# Changing a minibinder against a 4-fold beta flower protein

The target is the 4-fold beta flower domain-containing protein from Truepera radiovictrix.

Target sequence: MRRMLYDRAGAPQLYLTGAGVLYTLSNEPVGFVHGELVASPRGEPLGWFDGAFLWDVRGELLGFVKGASAPAGFALPTPQPLRVRPQPTPASLHPLLLSLPKPPLRWCWSEQGLADLFVRSA

Starting binder: MTRLERLRAQLKAAIEIRQNFLTAASEQGDGGVRRSNKRFARHWARVIRALRRDVRRVEREVAQ

Predicted structure:
């Protein structure tokens, strides 16, 4: 079952499949989830996913799954309808496989956009 | 956690990640998407081979 991830504007940007692979809306695989860790396809740690919310490496919010419940005082945008748009193919680096500690989570939007998390200069 | 325990955990994770990319390739009908997922699985196969070598080396060190 696919789960759509929505950004701070409520726009769908990525989807996650049962195999734990993250895709752009143009169906390009750009990352994966293993446990709670979110990484590029070659294993660069990019963030954390708890089943409802996607967080950057600093513990700031990148996105949410439709139907997620945020704490009182934090308003999530209304999810927008799906629109299929081409996305840039992300570049990835080959980092060491994961011992990154999970940061304290903060209920504030990341300065980084959800769509930009997997787009890097080559 | 000992060095050997850490390496074995990394090897287990890499095996699972490789399998996840193979499963993802079977989920997609698009040939380009399928090829990308298989390419990533091959990358993780290389990681697995390197980790197996490291595990064997450290197992010998511990046995001494």
């Amino acid at each position: 079952m696919r789960r759509m991830l929505y950004d701070r504007a409520g726009a769908p940007q990525l989807y996650l499949t049962g195999a734990g692979v993250l895709y752009t809306l143009s169906n390009e695989p750009v990352g994966f989830v293993h446990g709670e860790l979110v990484a590029s396809p070659r294993g660069e740690p990019l963030g954390w996913f708890d089943g409802a919310f996607l967080w950057d490496v600093r513990g700031e919010l990148l996105g949410f799954v439709k139907g997620a419940s945020a704490p009182a005082g934090f308003a999530l945008p209304t999810p927008q309808p799906l629109r299929v748009r081409p996305q840039p193919t992300p570049a990835s680096l080959h980092p060491l496989l994961l011992s990154l500690p999970k940061p304290p989570l903060r209920w504030c939007w990341s300065e980084q956009g959800l769509a930009d998390l997997f787009v890097r200069s080559a | 956690m000992t060095r050997l325990e850490r390496l074995r955990a990394q090897l287990k994770a890499a095996i699972e990640i490789r399998q996840n990319f193979l499963t993802a390739a079977s989920e997609q009908g698009d040939g380009g998407v399928r090829r990308s997922n298989k390419r990533f699985a091959r990358h993780w196969a290389r990681v697995i081979r390197a980790l197996r070598r490291d595990v064997r080396r450290v197992e010998r060190e511990v046995a001494q």

All structures and binding effects described here are predictions, not measurements.

## N20->Q

Once N20->Q is made, the predicted interaction with the target is greatly strengthened. In the binder's first helix, N20 only grazes target A19 and V21, whereas Q20 hydrogen-bonds to the backbone of target A19 and V33. Glutamine carries the same amide as asparagine on a side chain one methylene longer, so the gain probably comes from reach. This design becomes the incumbent.

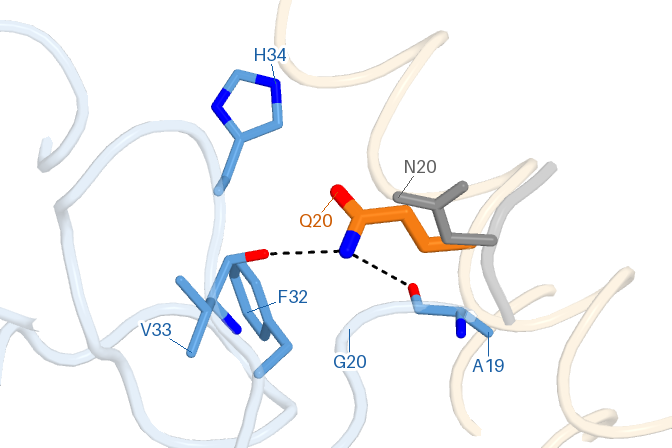
N20->Q beside target A19, V33 and H34, with the old side chain gray, the new one orange and target residues blue. Throughout, dashed lines are the polar contacts of just the one model drawn; the description keeps to bonds found in a majority of the models.

## G29->D + N37->L + D54->E

I'd call G29->D + N37->L + D54->E a predicted winner for binding the target. In helix 2, binder position 37 gives up a hydrogen bond to target Y23 but stays against target P29, whose nonpolar ring may suit leucine better. Binder positions 29, in the loop, and 54, in helix 2, make no lasting target contact before or after. Elsewhere, binder V33 loses contact with target N27, and binder S36 with target P29.

The contacts do not clearly explain the gain, and no single change can take the credit. All three join Q20 in the new incumbent.

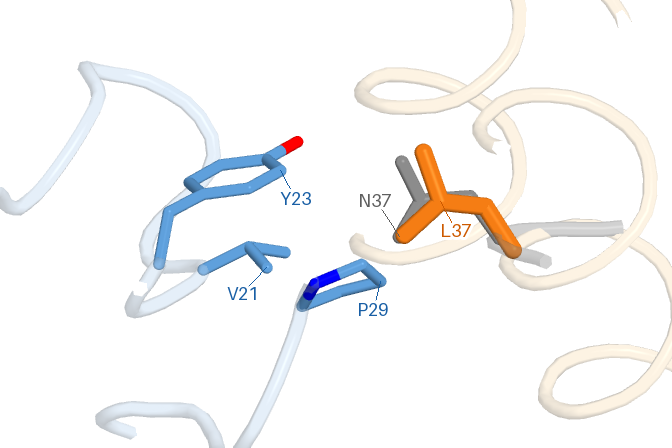
N37->L with target V21, Y23 and P29.

## Q28->S

On this prediction, Q28->S would make binding little different. In the incumbent's loop, Q28 hydrogen-bonds to target Y23, while the shorter serine finds no regular partner. That bond seems to be worth little, perhaps because water can satisfy the same groups. The incumbent keeps Q28.

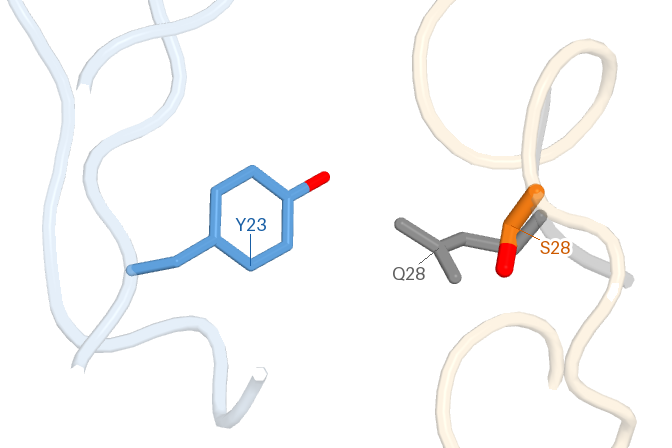
Q28->S with target Y23.

## G32->S

The G32->S change is expected to spare affinity for the target. Neither residue makes a persistent target contact from this position in the binder's second helix. Serine restricts the backbone more than glycine does, but no benefit shows, and the incumbent stands.

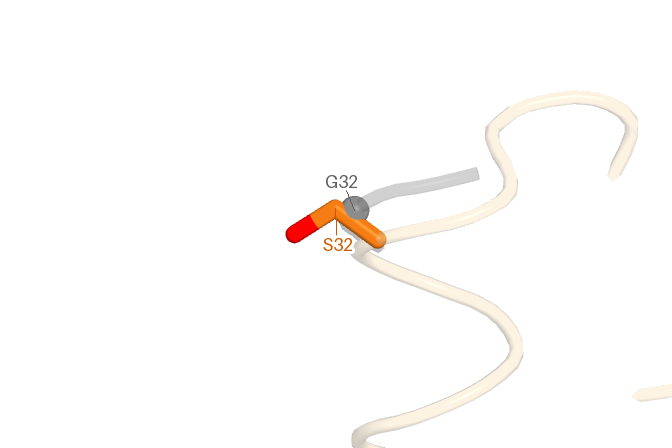
G32->S, with no target residue near enough to draw.

## I17->N

The computed binding verdict on I17->N is much worse. Binder I17, in helix 1, rests against target F32, H34 and L98. With asparagine there, the binder adopts a different pose, in which N17 meets target L96. The likely reason is that this largely nonpolar patch needs a hydrophobic partner, since burying an amide costs its hydrogen bonds to water. I17 stays.

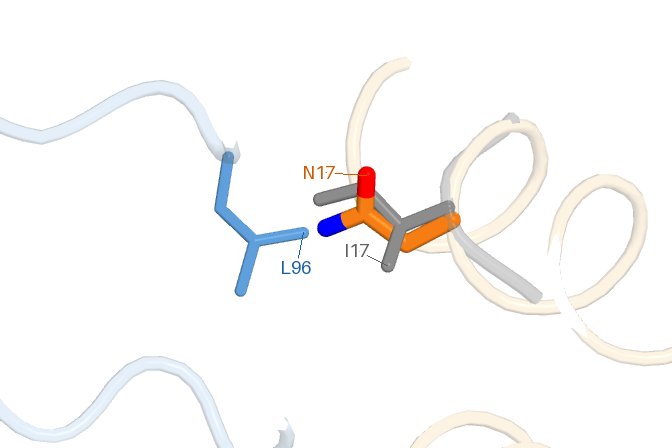
I17->N near target L96, with the old binder laid onto the new pose.

## Q20->G + F21->W + V33->A

The model suggests that Q20->G + F21->W + V33->A leaves affinity far lower than before. In binder helix 1, G20 loses glutamine's hydrogen bonds to the target backbone, while W21 keeps phenylalanine's partners, target V21, F32 and P41. In helix 2, binder V33 lies against target P29, but A33 only skims P29 and N27. Binder T23 and A24 also lose their packing against target A19 and V21, respectively.

Losing Q20 is a plausible cause, although the larger ring and the smaller alanine may contribute. None of these changes is kept.

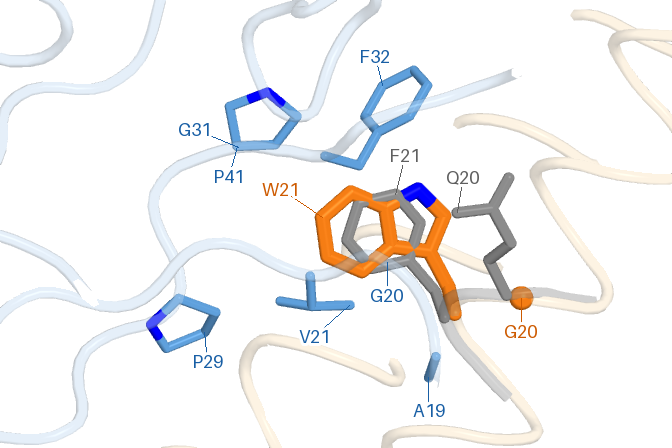
F21->W and Q20->G with target A19, V21, F32 and P41.

## A13->G

Once A13->G is made, the modelled interaction is about as strong as in the incumbent. Binder A13, in helix 1, just brushes target H34 and L98, and glycine retains only the faint contact with H34. The methyl group apparently adds little, but removing it gains nothing, so A13 remains.

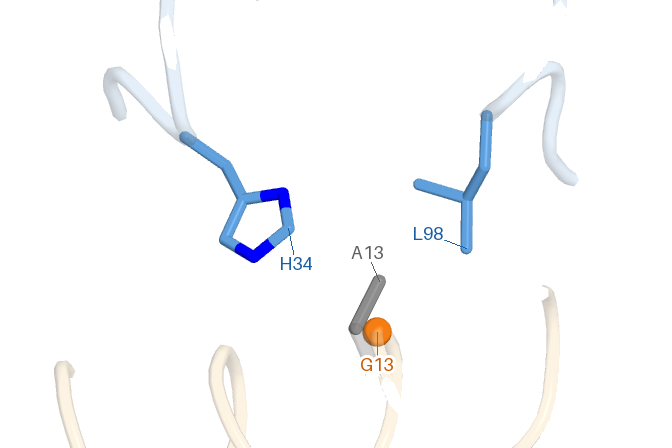
A13->G with target H34 and L98.

## E27->N

I'd call E27->N neutral for predicted binding. At the end of binder helix 1, E27 has only a glancing contact with target A19, and asparagine has no consistent one. There seems to be little to lose here, and the incumbent is unchanged.

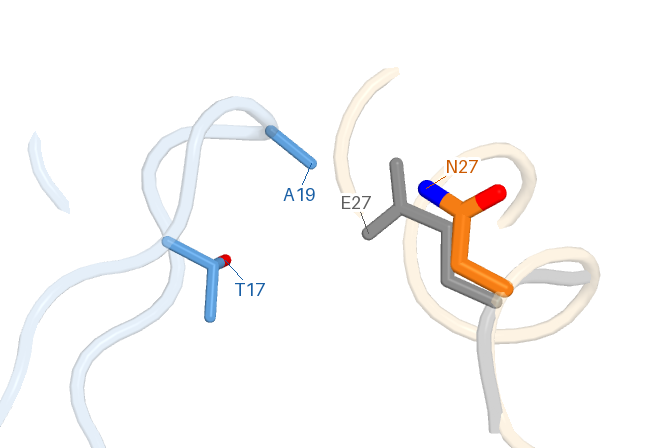
E27->N with target T17 and A19.

## R46->E

On this prediction, R46->E would leave binding about the same. Binder R46, in helix 2, sits near target R42, another positive charge. Glutamate removes that pairing but forms no stable salt bridge or other target contact. The repulsion may be weak to begin with, as is common for flexible charges in water. The incumbent keeps R46.

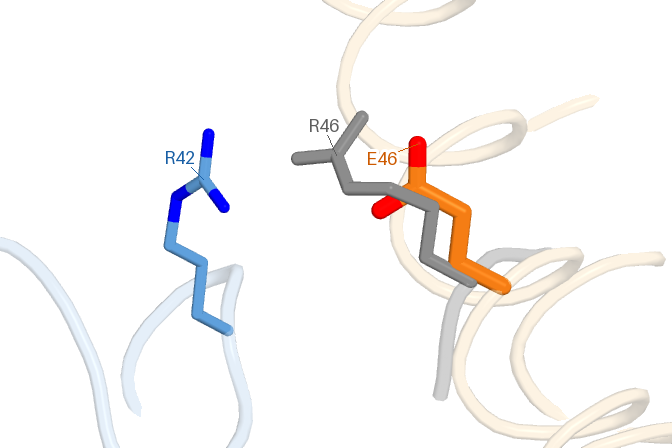
R46->E with target R42.

## Q20->N

The Q20->N change compromises predicted affinity for the target. Restoring asparagine in binder helix 1 removes the hydrogen bonds to the backbone of target A19 and V33, leaving a marginal contact with A19. Binder T23 also stops packing against that residue. This reversal supports the idea that the amide needs glutamine's length, and Q20 stays.

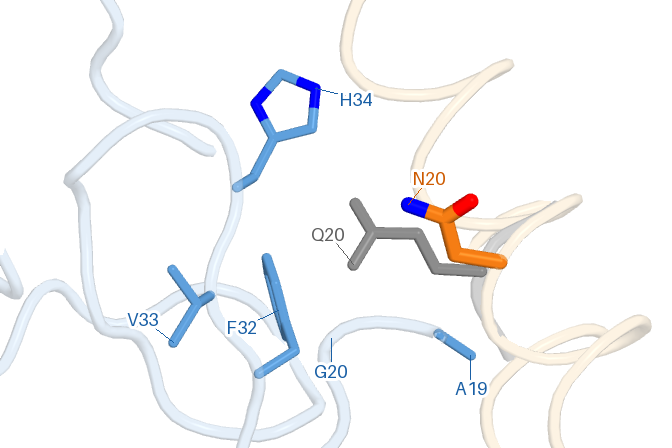
Q20->N with target A19, V33 and H34.

## A13->N + E16->R + A24->I

For A13->N + E16->R + A24->I, the verdict is sharply worsened predicted binding. In the incumbent's first helix, A13 lightly touches target H34 and L98, E16 hydrogen-bonds to target H34, and A24 fits against target V21. The new design cannot be placed reliably on the target, so its contacts are unknown.

Isoleucine might crowd a space suited to alanine, and arginine cannot accept a hydrogen bond as glutamate can. These are guesses, and N13 could matter too. The incumbent stands.

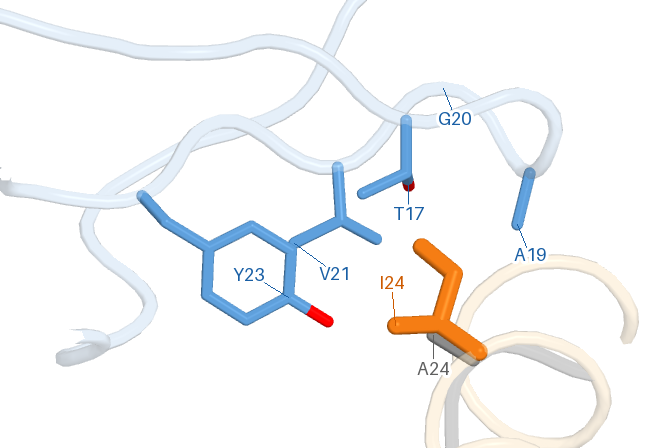
A24->I near target A19, V21 and Y23, with the variant laid onto the incumbent's pose.

## L37->V + F40->T + H43->T

The model suggests that L37->V + F40->T + H43->T leaves affinity far below the incumbent's. Along binder helix 2, L37 and F40 cover target P29, F40 also meets target P41, and H43 lies against target R42, hydrogen-bonding to its side chain and backbone. No dependable pose emerges after the changes.

All three replacements are smaller and beta-branched, so they may both strip away contact surface and weaken the helix. Their effects cannot be separated, and none is carried forward.

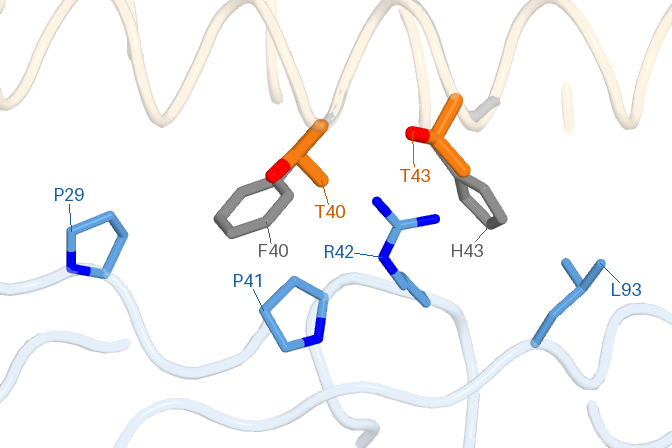
H43->T and F40->T near target P29, P41 and R42, with the variant laid onto the incumbent's pose.

## Q20->N + V33->A + H43->Y

Once Q20->N + V33->A + H43->Y is made, the predicted interaction is undermined. Binder N20 again lacks the bonds to the target backbone, and binder A33 scarcely reaches target N27 and P29. Binder Y43 leans on target R42 and L93 without histidine's hydrogen bonds.

Elsewhere, binder S36 gains packing against target P29, and binder L37 against target V21. Binder T23 loses target A19, and binder Q28 loses its bond to target Y23. Since Q20->N is harmful alone, this design says little about the other two changes. The incumbent is retained.

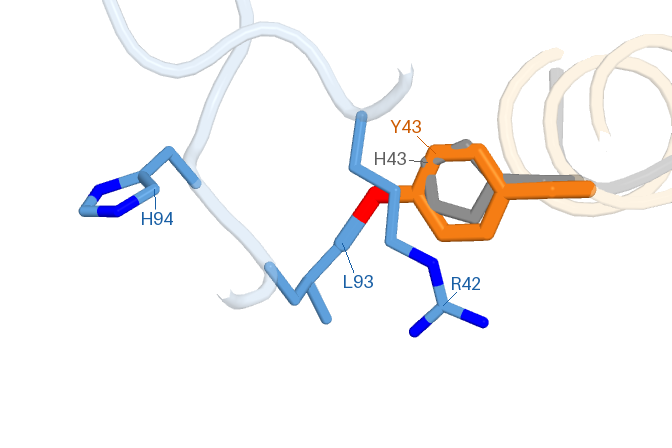
H43->Y with target R42, L93 and H94.

## K38->R

The K38->R change is predicted to leave affinity essentially intact. It swaps one positive side chain for another in binder helix 2, and neither engages the target consistently. K38 stays.

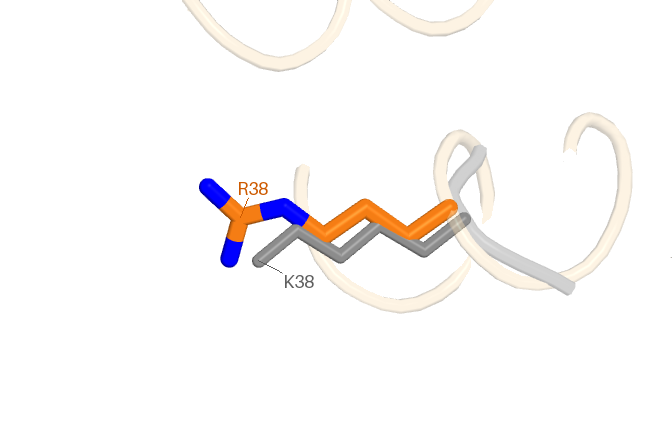
K38->R, with no target residue close enough to show.

## Q28->Y

The modelled verdict on Q28->Y is worse binding. This binder loop position trades its hydrogen bond to target Y23 for one to target Y15, and the new ring rests against Y23. The contacts alone do not explain the decline, because serine loses the same bond without evident cost. Perhaps the bulky ring strains the loop. The incumbent keeps Q28.

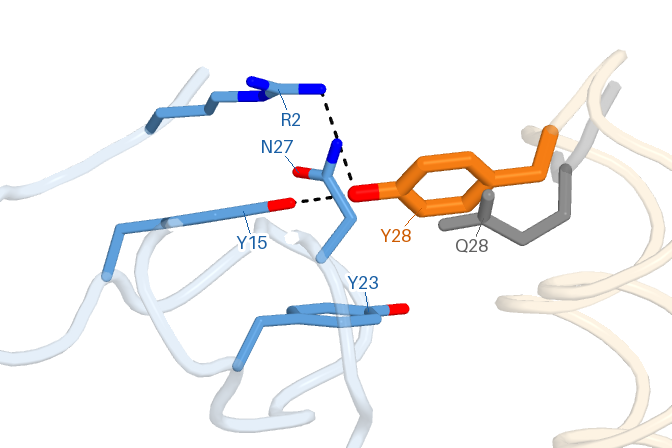
Q28->Y with target Y15, Y23 and N27.

## E16->F

The model suggests that E16->F leaves affinity lower than before. In binder helix 1, a hydrogen bond to target H34 gives way to packing against the same residue. Binder Q20 picks up a hydrogen bond to H34, but apparently does not compensate. The histidine probably prefers a polar partner at binder position 16, and E16 is kept.

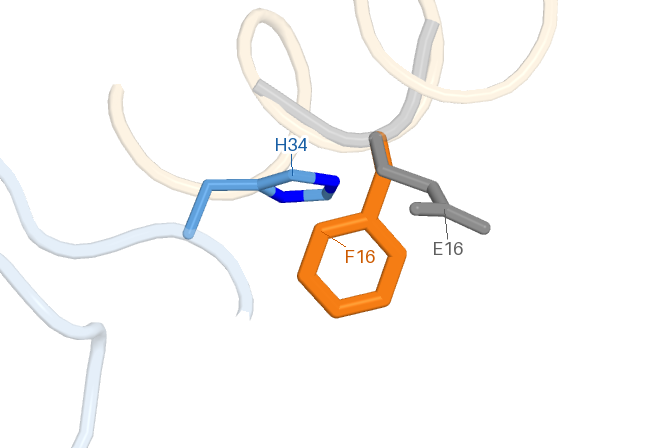
E16->F with target H34.

## What this target wants from a binder

The best design overall carries N20->Q + G29->D + N37->L + D54->E. It is predicted to bind far better than the starting binder, with a confidently modelled interface.

Final binder: MTRLERLRAQLKAAIEIRQQFLTAASEQDDGGVRRSLKRFARHWARVIRALRREVRRVEREVAQ

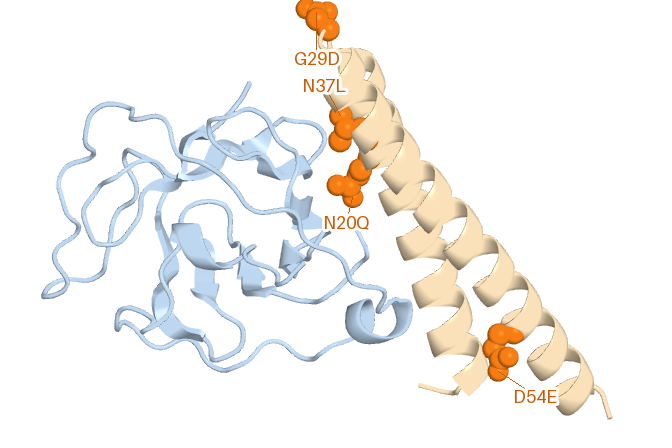
The whole final complex, with the target pale blue, the binder pale orange and side chains that differ from the start as orange spheres.

In binder helix 1, the predictions favor glutamine at 20 to reach the backbone of target A19 and V33, a hydrophobic residue at 17 against target F32, H34 and L98, and a hydrogen-bond acceptor such as glutamate at 16 for target H34. Single changes support each preference.

The evidence elsewhere is less direct. The favored design sets binder F21 and the small A24 against target V21, nonpolar binder V33, L37 and F40 around target P29, and hydrogen-bonding binder H43 against target R42. These positions change only in groups. Binder W44, never varied, contacts target F32, R42, G43 and L98 and bonds to the backbone of target P41.

The predictions argue against shortening binder Q20, making 17 polar, placing an aromatic ring at 16 or 28, or shrinking 37, 40 and 43 together. They also disfavor A13->N + E16->R + A24->I. Single changes at the binder's fringe or away from the target, including the charge reversal at 46, make little predicted difference.